Fitting a nanobody to a Colwellia metallopeptidase domain

How can one binder suit a surface that mixes acidic side chains, nonpolar groups and exposed backbone? That is the problem at this site on the YgjP-like metallopeptidase domain-containing protein from Colwellia, where a helix runs through a loop into a strand.

Target sequence: MLSYQLIRSVKRKTVGLQVKHGKIIIRAPKYVSEDDIANIVKSKSLWLHRKIAEQNAQPASQNNHYQKDSQLLINGELKTLDIHYGLFPEITLHQDTIIATLASKLKIKIADDIKTRDKYVKQQLEAWLKQQTYAYIDENLSLYAEKIGVLPKSFKVRLYKSRWGSCNSRSELSFSSLLAMTPKWIIDYVIVHELCHLRHMNHSTKFWQLVALNYPNYDSAKAWLKSHQNQLQWPTI

Starting nanobody (VHH): QLQLVESGGGLVQAGGSMRLSCAASRNIRKFIMGWHRQAPGKQRELVAKILLKYTDYADSVKGRFTISRDNTKNTVYLQMNSLKVEDTAVYYCAALVFRDGQLYWGQGTQVTVSS

The predicted pose of the binder on its target:
């Protein structure tokens, strides 16, 4: 009854069930029979249907094809992508438009090669998102660190698709460049969240008490991120 | 590109006071600024650090030393009171820059406490 994609691996020892974009993905060892997998799917059918319904109730995902007229979130606001050619590569932001300007000397090289053009646009957008996130964290990290009473060693910004930030045992923070797609008050929440890990490494009651003290509306930020998950994706080409 | 220049060191009698200054070549508002010291034959040790209004001190200097800063002058101070012979060291200004996680050092200034 339920359809699924089956992916086998020689390195796996267990069967994994995942619901992604409203579709079932099963990751299994090579030696597990299709009959056994089908029985597992059947035994979990209530859970799988609930997960699919949860994801289908979310707003439609923003499909970032990196082409003219595609849409993406910037600072929590929907922007339409336009592609220009000019003397210098740059990203410029207008009220409802984001313009990726490619270097005009590339035009001859990538003429009607849409795949290669999309690659350049994607790379420019990624660099721009990283710089926007970096600039905001750089301006605001010290204020939150002082408020909480903690001293981070460093921070970096990288493209992370599976998390918004991290903190390691050496007091080094990391933030996803995709945070530039979120409203600034969401970035503030993630800053506070990662700084609180300098006091409490796990998500204990004491950790959340410290977060609540320094960002009282943290539940709203968590809810916003969950409800916009599909619009914050950054697909590969 | 960040340069730190210490001043204010010298000779002082035990029980006396001295103020060190550290002038930075750039705005220091976003940096963790600090003072370290190295006594002869010993490892360099943290004395005090400051981020905005947040301060932290080594136990050996609490109540005697005060770190402060003036962002308009890009300058960090170490006020040292009730000095002891054991405080004799080269004092270094340091800045921790979040962007690269690198600690930048001044050249150091000698503080000598005589009995």
């Amino acid at each position: 009854m339920l359809s699924y994609q089956l992916i086998r691996s020689v390195k796996r020892k267990t069967v994994g069930l995942q619901v992604k974009h409203g579709k079932i993905i099963i990751r299994a060892p090579k030696y597990v029979s299709e009959d056994d997998i089908a029985n597992i799917v059947k035994s979990k059918s209530l859970w799988l249907h609930r997960k699919i319904a949860e994801q289908n109730a979310q707003p439609a995902s923003q499909n970032n094809h990196y082409q003219k007229d595609s849409q993406l979130l910037i600072n929590g606001e929907l922007k339409t992508l336009d592609i220009h050619y000019g003397l210098f590569p740059e990203i410029t932001l207008h009220q409802d438009t984001i313009i990726a300007t490619l270097a005009s000397k590339l035009k001859i090289k990538i003429a009607d090669d849409i795949k290669t053009r999309d690659k350049y646009v994607k790379q420019q957008l990624e660099a721009w998102l990283k710089q926007q996130t970096y600039a905001y964290i750089d301006e605001n990290l010290s204020l939150y660190a002082e408020k909480i009473g903690v001293l981070p060693k460093s921070f970096k910004v990288r493209l992370y698709k599976s998390r918004w930030g991290s903190c390691n045992s050496r007091s080094e923070l990391s933030f996803s460049s995709l945070l530039a797609m979120t409203p600034k008050w969401i970035i503030d929440y993630v800053i506070v969240h990662e700084l609180c890990h300098l006091r409490h490494m796990n998500h204990s009651t004491k950790f959340w008490q410290l977060v609540a003290l320094n960002y009282p509306n943290y539940d709203s930020a968590k809810a916003w991120l969950k409800s916009h998950q599909n619009q914050l994706q950054w697909p590969t080409i | 590109q960040l340069q730190l220049v210490e001043s204010g060191g010298g000779l002082v009698q035990a029980g006396g006071s001295m103020r060190l200054s550290c002038a930075a070549s750039r705005n220091i508002r976003k940096f963790i600024m600090g003072w370290h010291r190295q006594a002869p034959g010993k490892q360099r040790e943290l004395v005090a650090k400051i981020l905005l209004k947040y301060t932290d001190y080594a136990d050996s200097v609490k109540g005697r030393f005060t770190i402060s800063r003036d962002n308009t002058k890009n300058t960090v101070y170490l006020q040292m009171n009730s000095l002891k012979v054991e405080d004799t060291a080269v004092y270094y200004c340091a800045a921790l820059v979040f962007r690269d996680g690198q600690l930048y050092w001044g050249q150091g200034t000698q503080v000598t406490v005589s009995s």

All structures and binding effects described here are computed, not measured. Numbering is sequential along each chain and follows no antibody scheme; residues named with numbers above 115 belong to the target. Each variant is built on and compared with the running best, initially the starting nanobody.

1. Problem: What does L52G in CDR2 do? Solution: Predicted affinity is higher, and the substitution is carried forward. Leu52 lies against Ser142, Leu143 and Glu146 on the target helix, whereas glycine only grazes Glu146. The lost packing does not explain the gain, though less bulk or a freer backbone may help the loop settle.

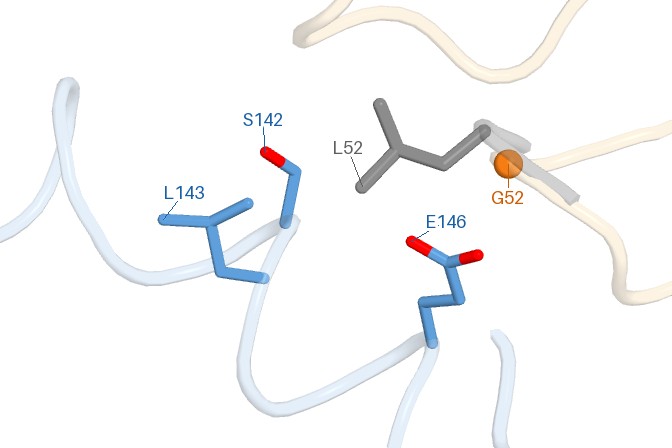
L52G beside target Ser142, Leu143 and Glu146, with the old side chain gray, the new residue orange and target residues blue. Only one of the repeated predictions is pictured each time, with dashes for its possible hydrogen bonds; the text follows the consensus of the predictions, so the two can differ.

2. Problem: How does Y54S in CDR2 fare? Solution: Predicted affinity is far lower, so tyrosine stays. Tyr54 rests on target Gly149 and Leu151 and hydrogen-bonds to the Gly149 backbone. The variant cannot be placed reliably on the target, perhaps because serine is too short to cover this loop.

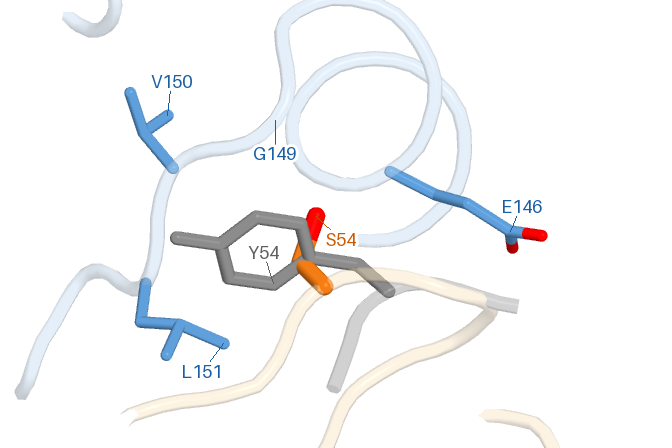
Y54S with target Glu146, Gly149, Val150 and Leu151.

3. Problem: What follows from D56S, also in CDR2? Solution: The variant has much lower predicted affinity and is dropped. Asp56 has no lasting contact with the target, yet serine leaves the binding mode uncertain. The contacts offer no explanation; aspartate might support the nanobody's own loop.

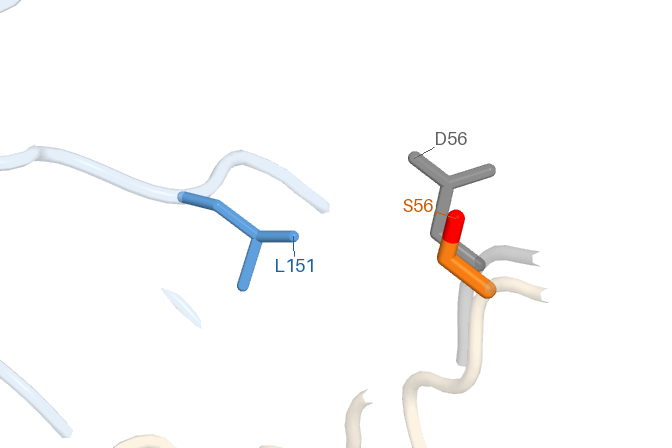
D56S shown with target Leu151.

4. Problem: What happens with G52F in CDR2? Solution: Glycine is kept, since predicted affinity is far lower with phenylalanine. Gly52 just brushes target Glu146, and the variant yields no dependable complex. Together with the leucine comparison, this suggests that bulk is unwelcome beside the helix.

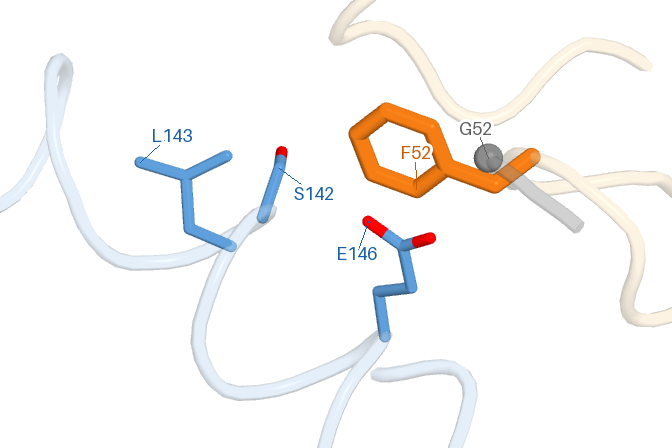
G52F beside target Ser142, Leu143 and Glu146.

5. Problem: How does L96W in CDR3 compare? Solution: It gives much lower predicted affinity, and leucine remains. Leu96 leans on target Lys153, a residue whose long hydrocarbon stem can suit an aliphatic partner. With tryptophan the placement is uncertain, possibly because the rigid indole needs more room.

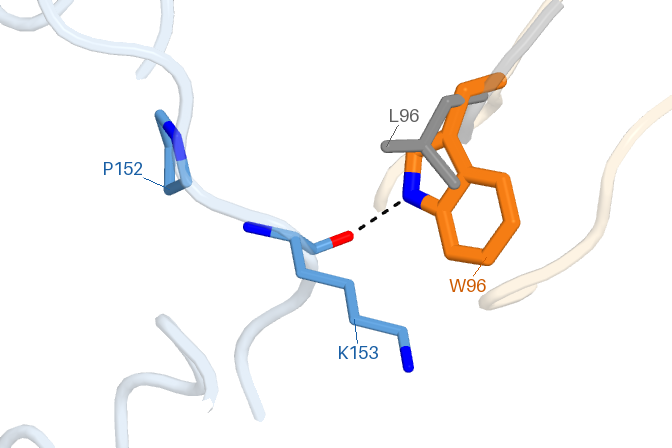
L96W with target Pro152 and Lys153.

6. Problem: What comes of I32V/D100G, in CDR1 and CDR3? Solution: Predicted affinity is far higher, and this variant becomes the running best. Val32 keeps the packing that isoleucine makes on target Leu151. Asp100 has no steady target partner, but Gly100 forms a backbone-to-backbone hydrogen bond with Phe155 in the target strand. Elsewhere, Tyr54 loses its hydrogen bond to Gly149. Glycine's flexibility may let CDR3 meet the strand, but neither substitution is tested alone, so the gain belongs to the pair.

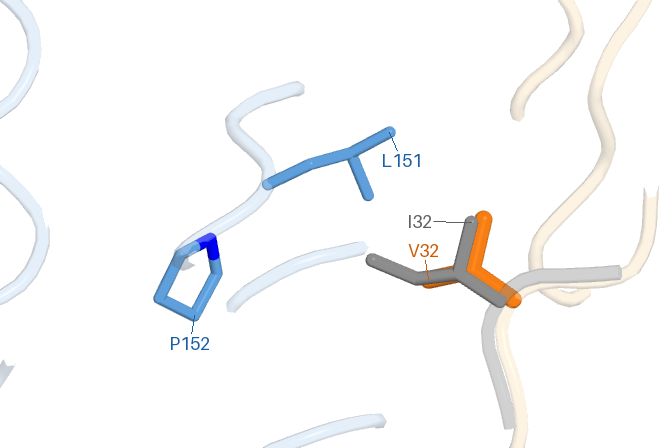
I32V with target Leu151 and Pro152.

7. Problem: What is the effect of R99K in CDR3? Solution: Predicted affinity is lower, so arginine is retained. Both side chains are positive, and both lie against target Tyr134 and Phe155, so the contacts do not account for the difference. Arginine's flat guanidinium group may suit these aromatic neighbors better.

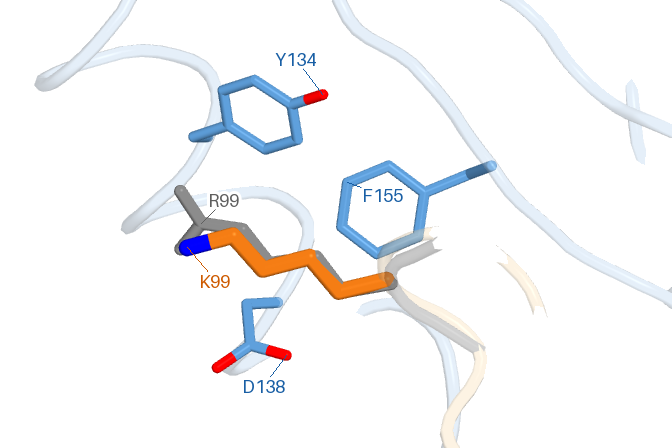
R99K with target Tyr134, Asp138 and Phe155.

8. Problem: Where does F98W in CDR3 lead? Solution: It leads to far lower predicted affinity and is set aside. Phe98 nestles against target Leu141, Ser142, Pro152 and Phe155, and its backbone hydrogen-bonds to that of Phe155. No trustworthy arrangement emerges with tryptophan, which may be too large for the space between helix and strand.

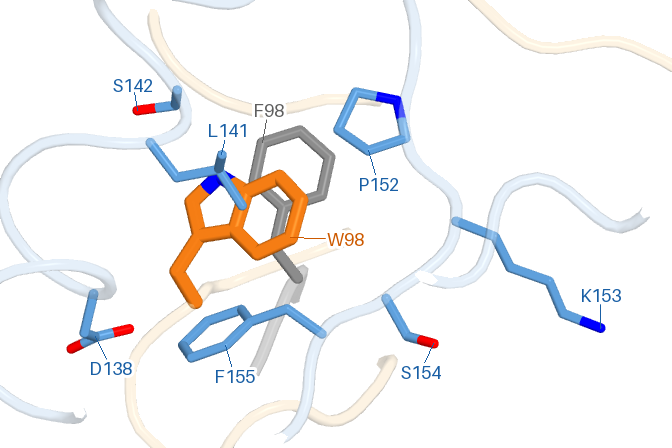
F98W among target residues including Leu141, Ser142, Pro152 and Phe155.

9. Problem: What does L51H in CDR2 change? Solution: Leucine stays, as histidine makes predicted affinity much lower. Leu51 touches target Ser142, Ala145, Glu146 and Leu151, where helix meets loop. The variant has no well-defined placement, and a flat, polar ring plausibly matches this partly nonpolar patch poorly.

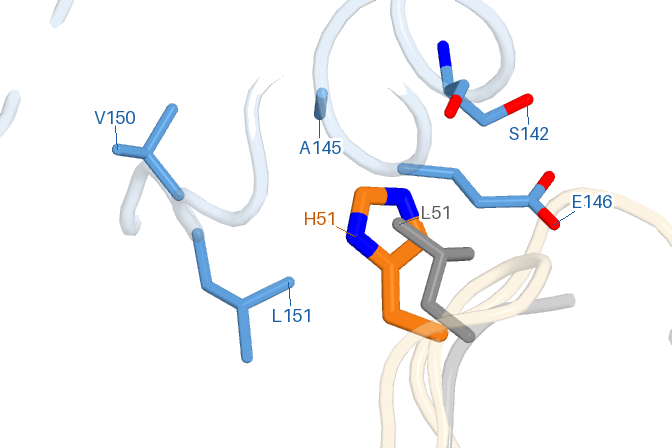
L51H laid onto the earlier design's pose, with target Ser142, Ala145, Glu146 and Leu151.

10. Problem: How does the design respond to V32Y in CDR1? Solution: Its predicted affinity is far lower, and valine is kept. Val32 sits against target Leu151, while the tyrosine variant cannot be positioned with confidence. Valine and isoleucine both make this contact, suggesting room for a compact aliphatic group but not a phenol ring.

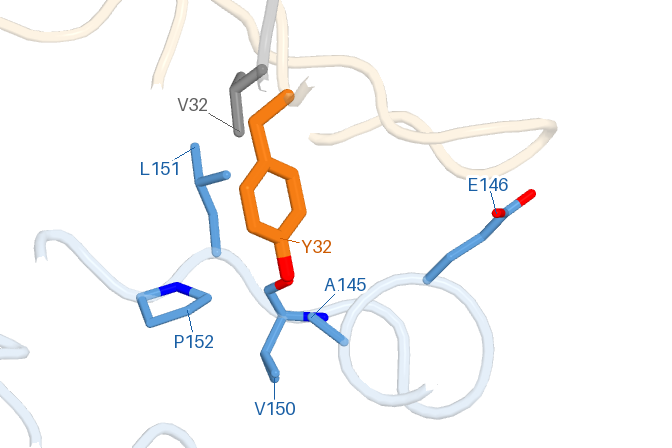
V32Y with target Ala145, Val150, Leu151 and Pro152.

11. Problem: What results from K30S/G52H, in CDR1 and CDR2? Solution: The pair has much lower predicted affinity, and neither is adopted. In the running best, Lys30 forms a salt bridge with target Asp138 and Gly52 skims Glu146; the variant's binding mode is unresolved. Lost charge, added bulk or both could be responsible.

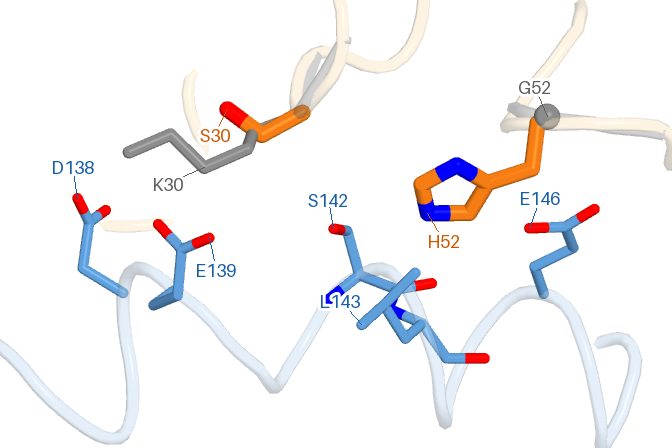
K30S/G52H overlaid on the earlier design's pose, with target Asp138, Glu139, Ser142, Leu143 and Glu146.

12. Problem: What about F98I in CDR3? Solution: Predicted affinity comes out far lower, leaving the running best unchanged. Phe98 packs between target Leu141, Ser142, Pro152 and Phe155, but isoleucine gives no reliable complex. Nonpolar character alone seems insufficient, and branching next to the backbone might disturb the hydrogen bond to Phe155.

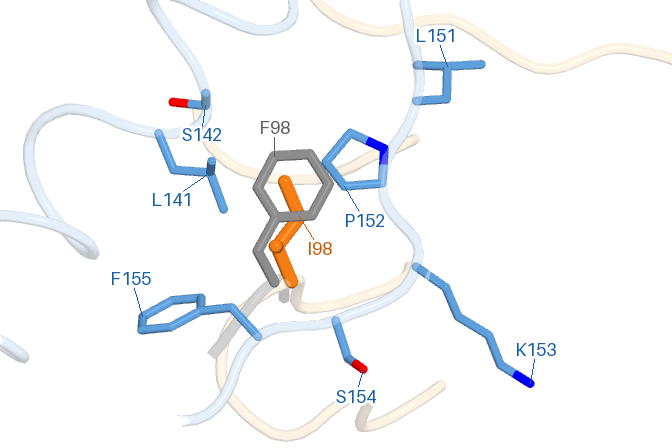
F98I with target Leu141, Ser142, Pro152 and Phe155.

13. Problem: How does L51N in CDR2 turn out? Solution: With asparagine, predicted affinity is much lower, so leucine remains. Its packing around target Ala145 and Leu151 gives way to an uncertain placement. Asparagine is close to leucine in size, so this result and the histidine one suggest a cost for burying polar groups here.

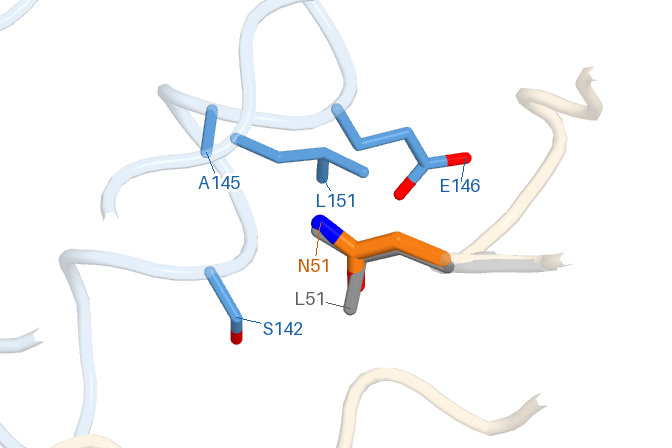
L51N laid onto the earlier design's pose, with target Ser142, Ala145, Glu146 and Leu151.

14. Problem: What does R29Y/L51V, in CDR1 and CDR2, bring? Solution: It brings far lower predicted affinity, and both substitutions are discarded. Arg29 pairs its charge with target Glu139 and Leu51 spans helix and loop, whereas the variant has no credible bound arrangement. Tyrosine removes the charge and valine shortens the nonpolar reach, but their effects cannot be separated.

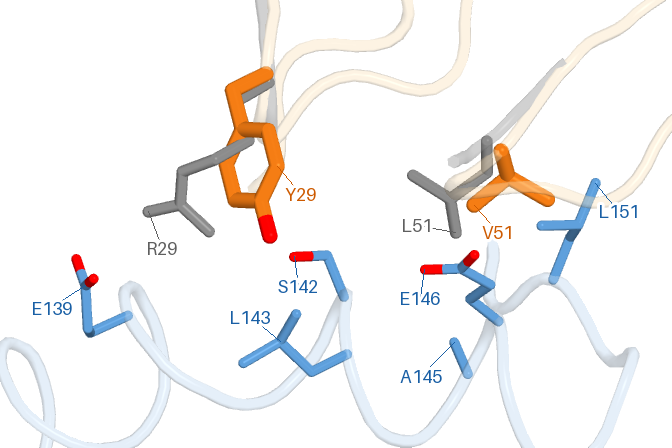
R29Y/L51V overlaid on the earlier design's pose, with target Glu139, Ser142, Ala145 and Leu151.

15. Problem: How does Y54H/G101W, in CDR2 and CDR3, perform? Solution: The running best stands, because predicted affinity is much lower for this pair. Tyr54 covers target Gly149 and Leu151, and Gly101 lightly meets Lys153 and Ser154. The variant's contacts cannot be read reliably. A smaller ring may cover the loop less well, or tryptophan may crowd the strand.

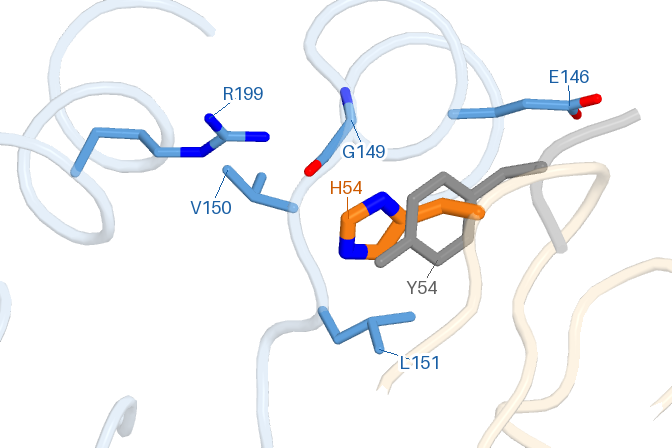
Y54H with target Glu146, Gly149, Val150, Leu151 and Arg199.

16. Problem: What happens with F98L in CDR3? Solution: Leucine gives higher predicted affinity and is carried forward. It preserves the packing on target Pro152 and Phe155 and the backbone bond to Phe155, while giving up Leu141 and Ser142. Elsewhere, Tyr54 regains its hydrogen bond to Gly149, and Leu51 no longer rests on Glu146. Leucine is smaller than the aromatics and branches farther out than isoleucine, which may let the interface seat more comfortably.

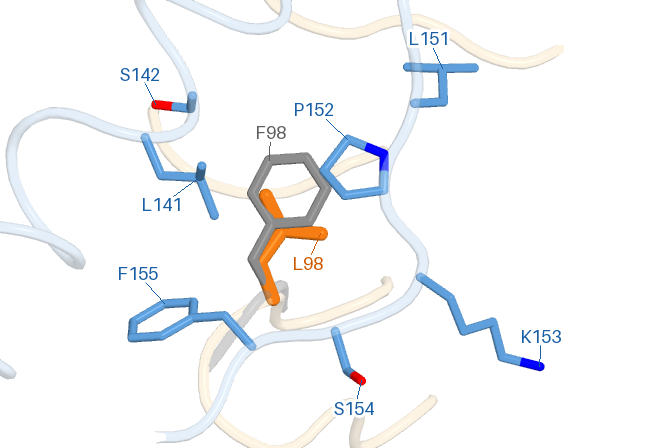
F98L with target Leu141, Ser142, Pro152 and Phe155.

The overall best design carries I32V/L52G/F98L/D100G. Its predicted affinity is far higher than the start's, and its interface is modelled with confidence.

Final nanobody: QLQLVESGGGLVQAGGSMRLSCAASRNIRKFVMGWHRQAPGKQRELVAKILGKYTDYADSVKGRFTISRDNTKNTVYLQMNSLKVEDTAVYYCAALVLRGGQLYWGQGTQVTVSS

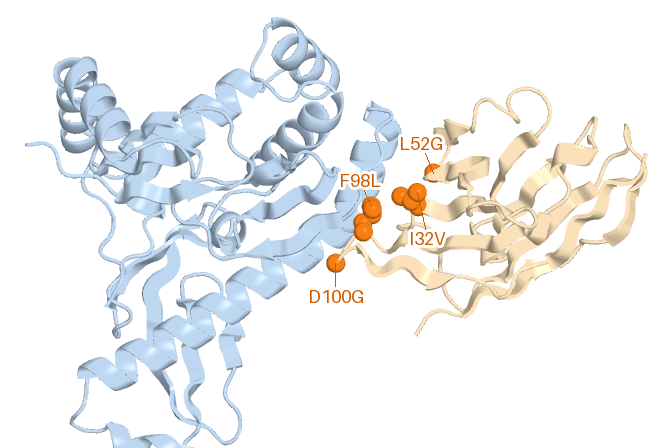
The whole final complex, with the target pale blue, the binder pale orange and side chains that differ from the start as orange spheres.

What does this target want from a binder? Around target Leu151, the predictions favor close, largely nonpolar cover from the nanobody's compact Val32, aliphatic Leu51 and aromatic Tyr54, joined by Lys49. Along the acidic helix, the favored design places positive Lys30 against target Asp138 and Glu139, hydrogen-bonds the Lys53 backbone to Glu146, and has glycine at position 52.

In CDR3, the predictions favor leucine at 96 against target Lys153, leucine at 98 against Pro152 and Phe155, and arginine at 99 against Tyr134 and Phe155. The backbones of Leu98 and Gly100 bond to the target strand, although Gly100 is assessed only together with Val32.

The predictions argue against large rings at binder positions 32, 52 and 96, polar residues at 51, serine at 54, tryptophan or isoleucine at 98, and lysine at 99. They also favor aspartate over serine at 56, even though it makes no steady contact with the target.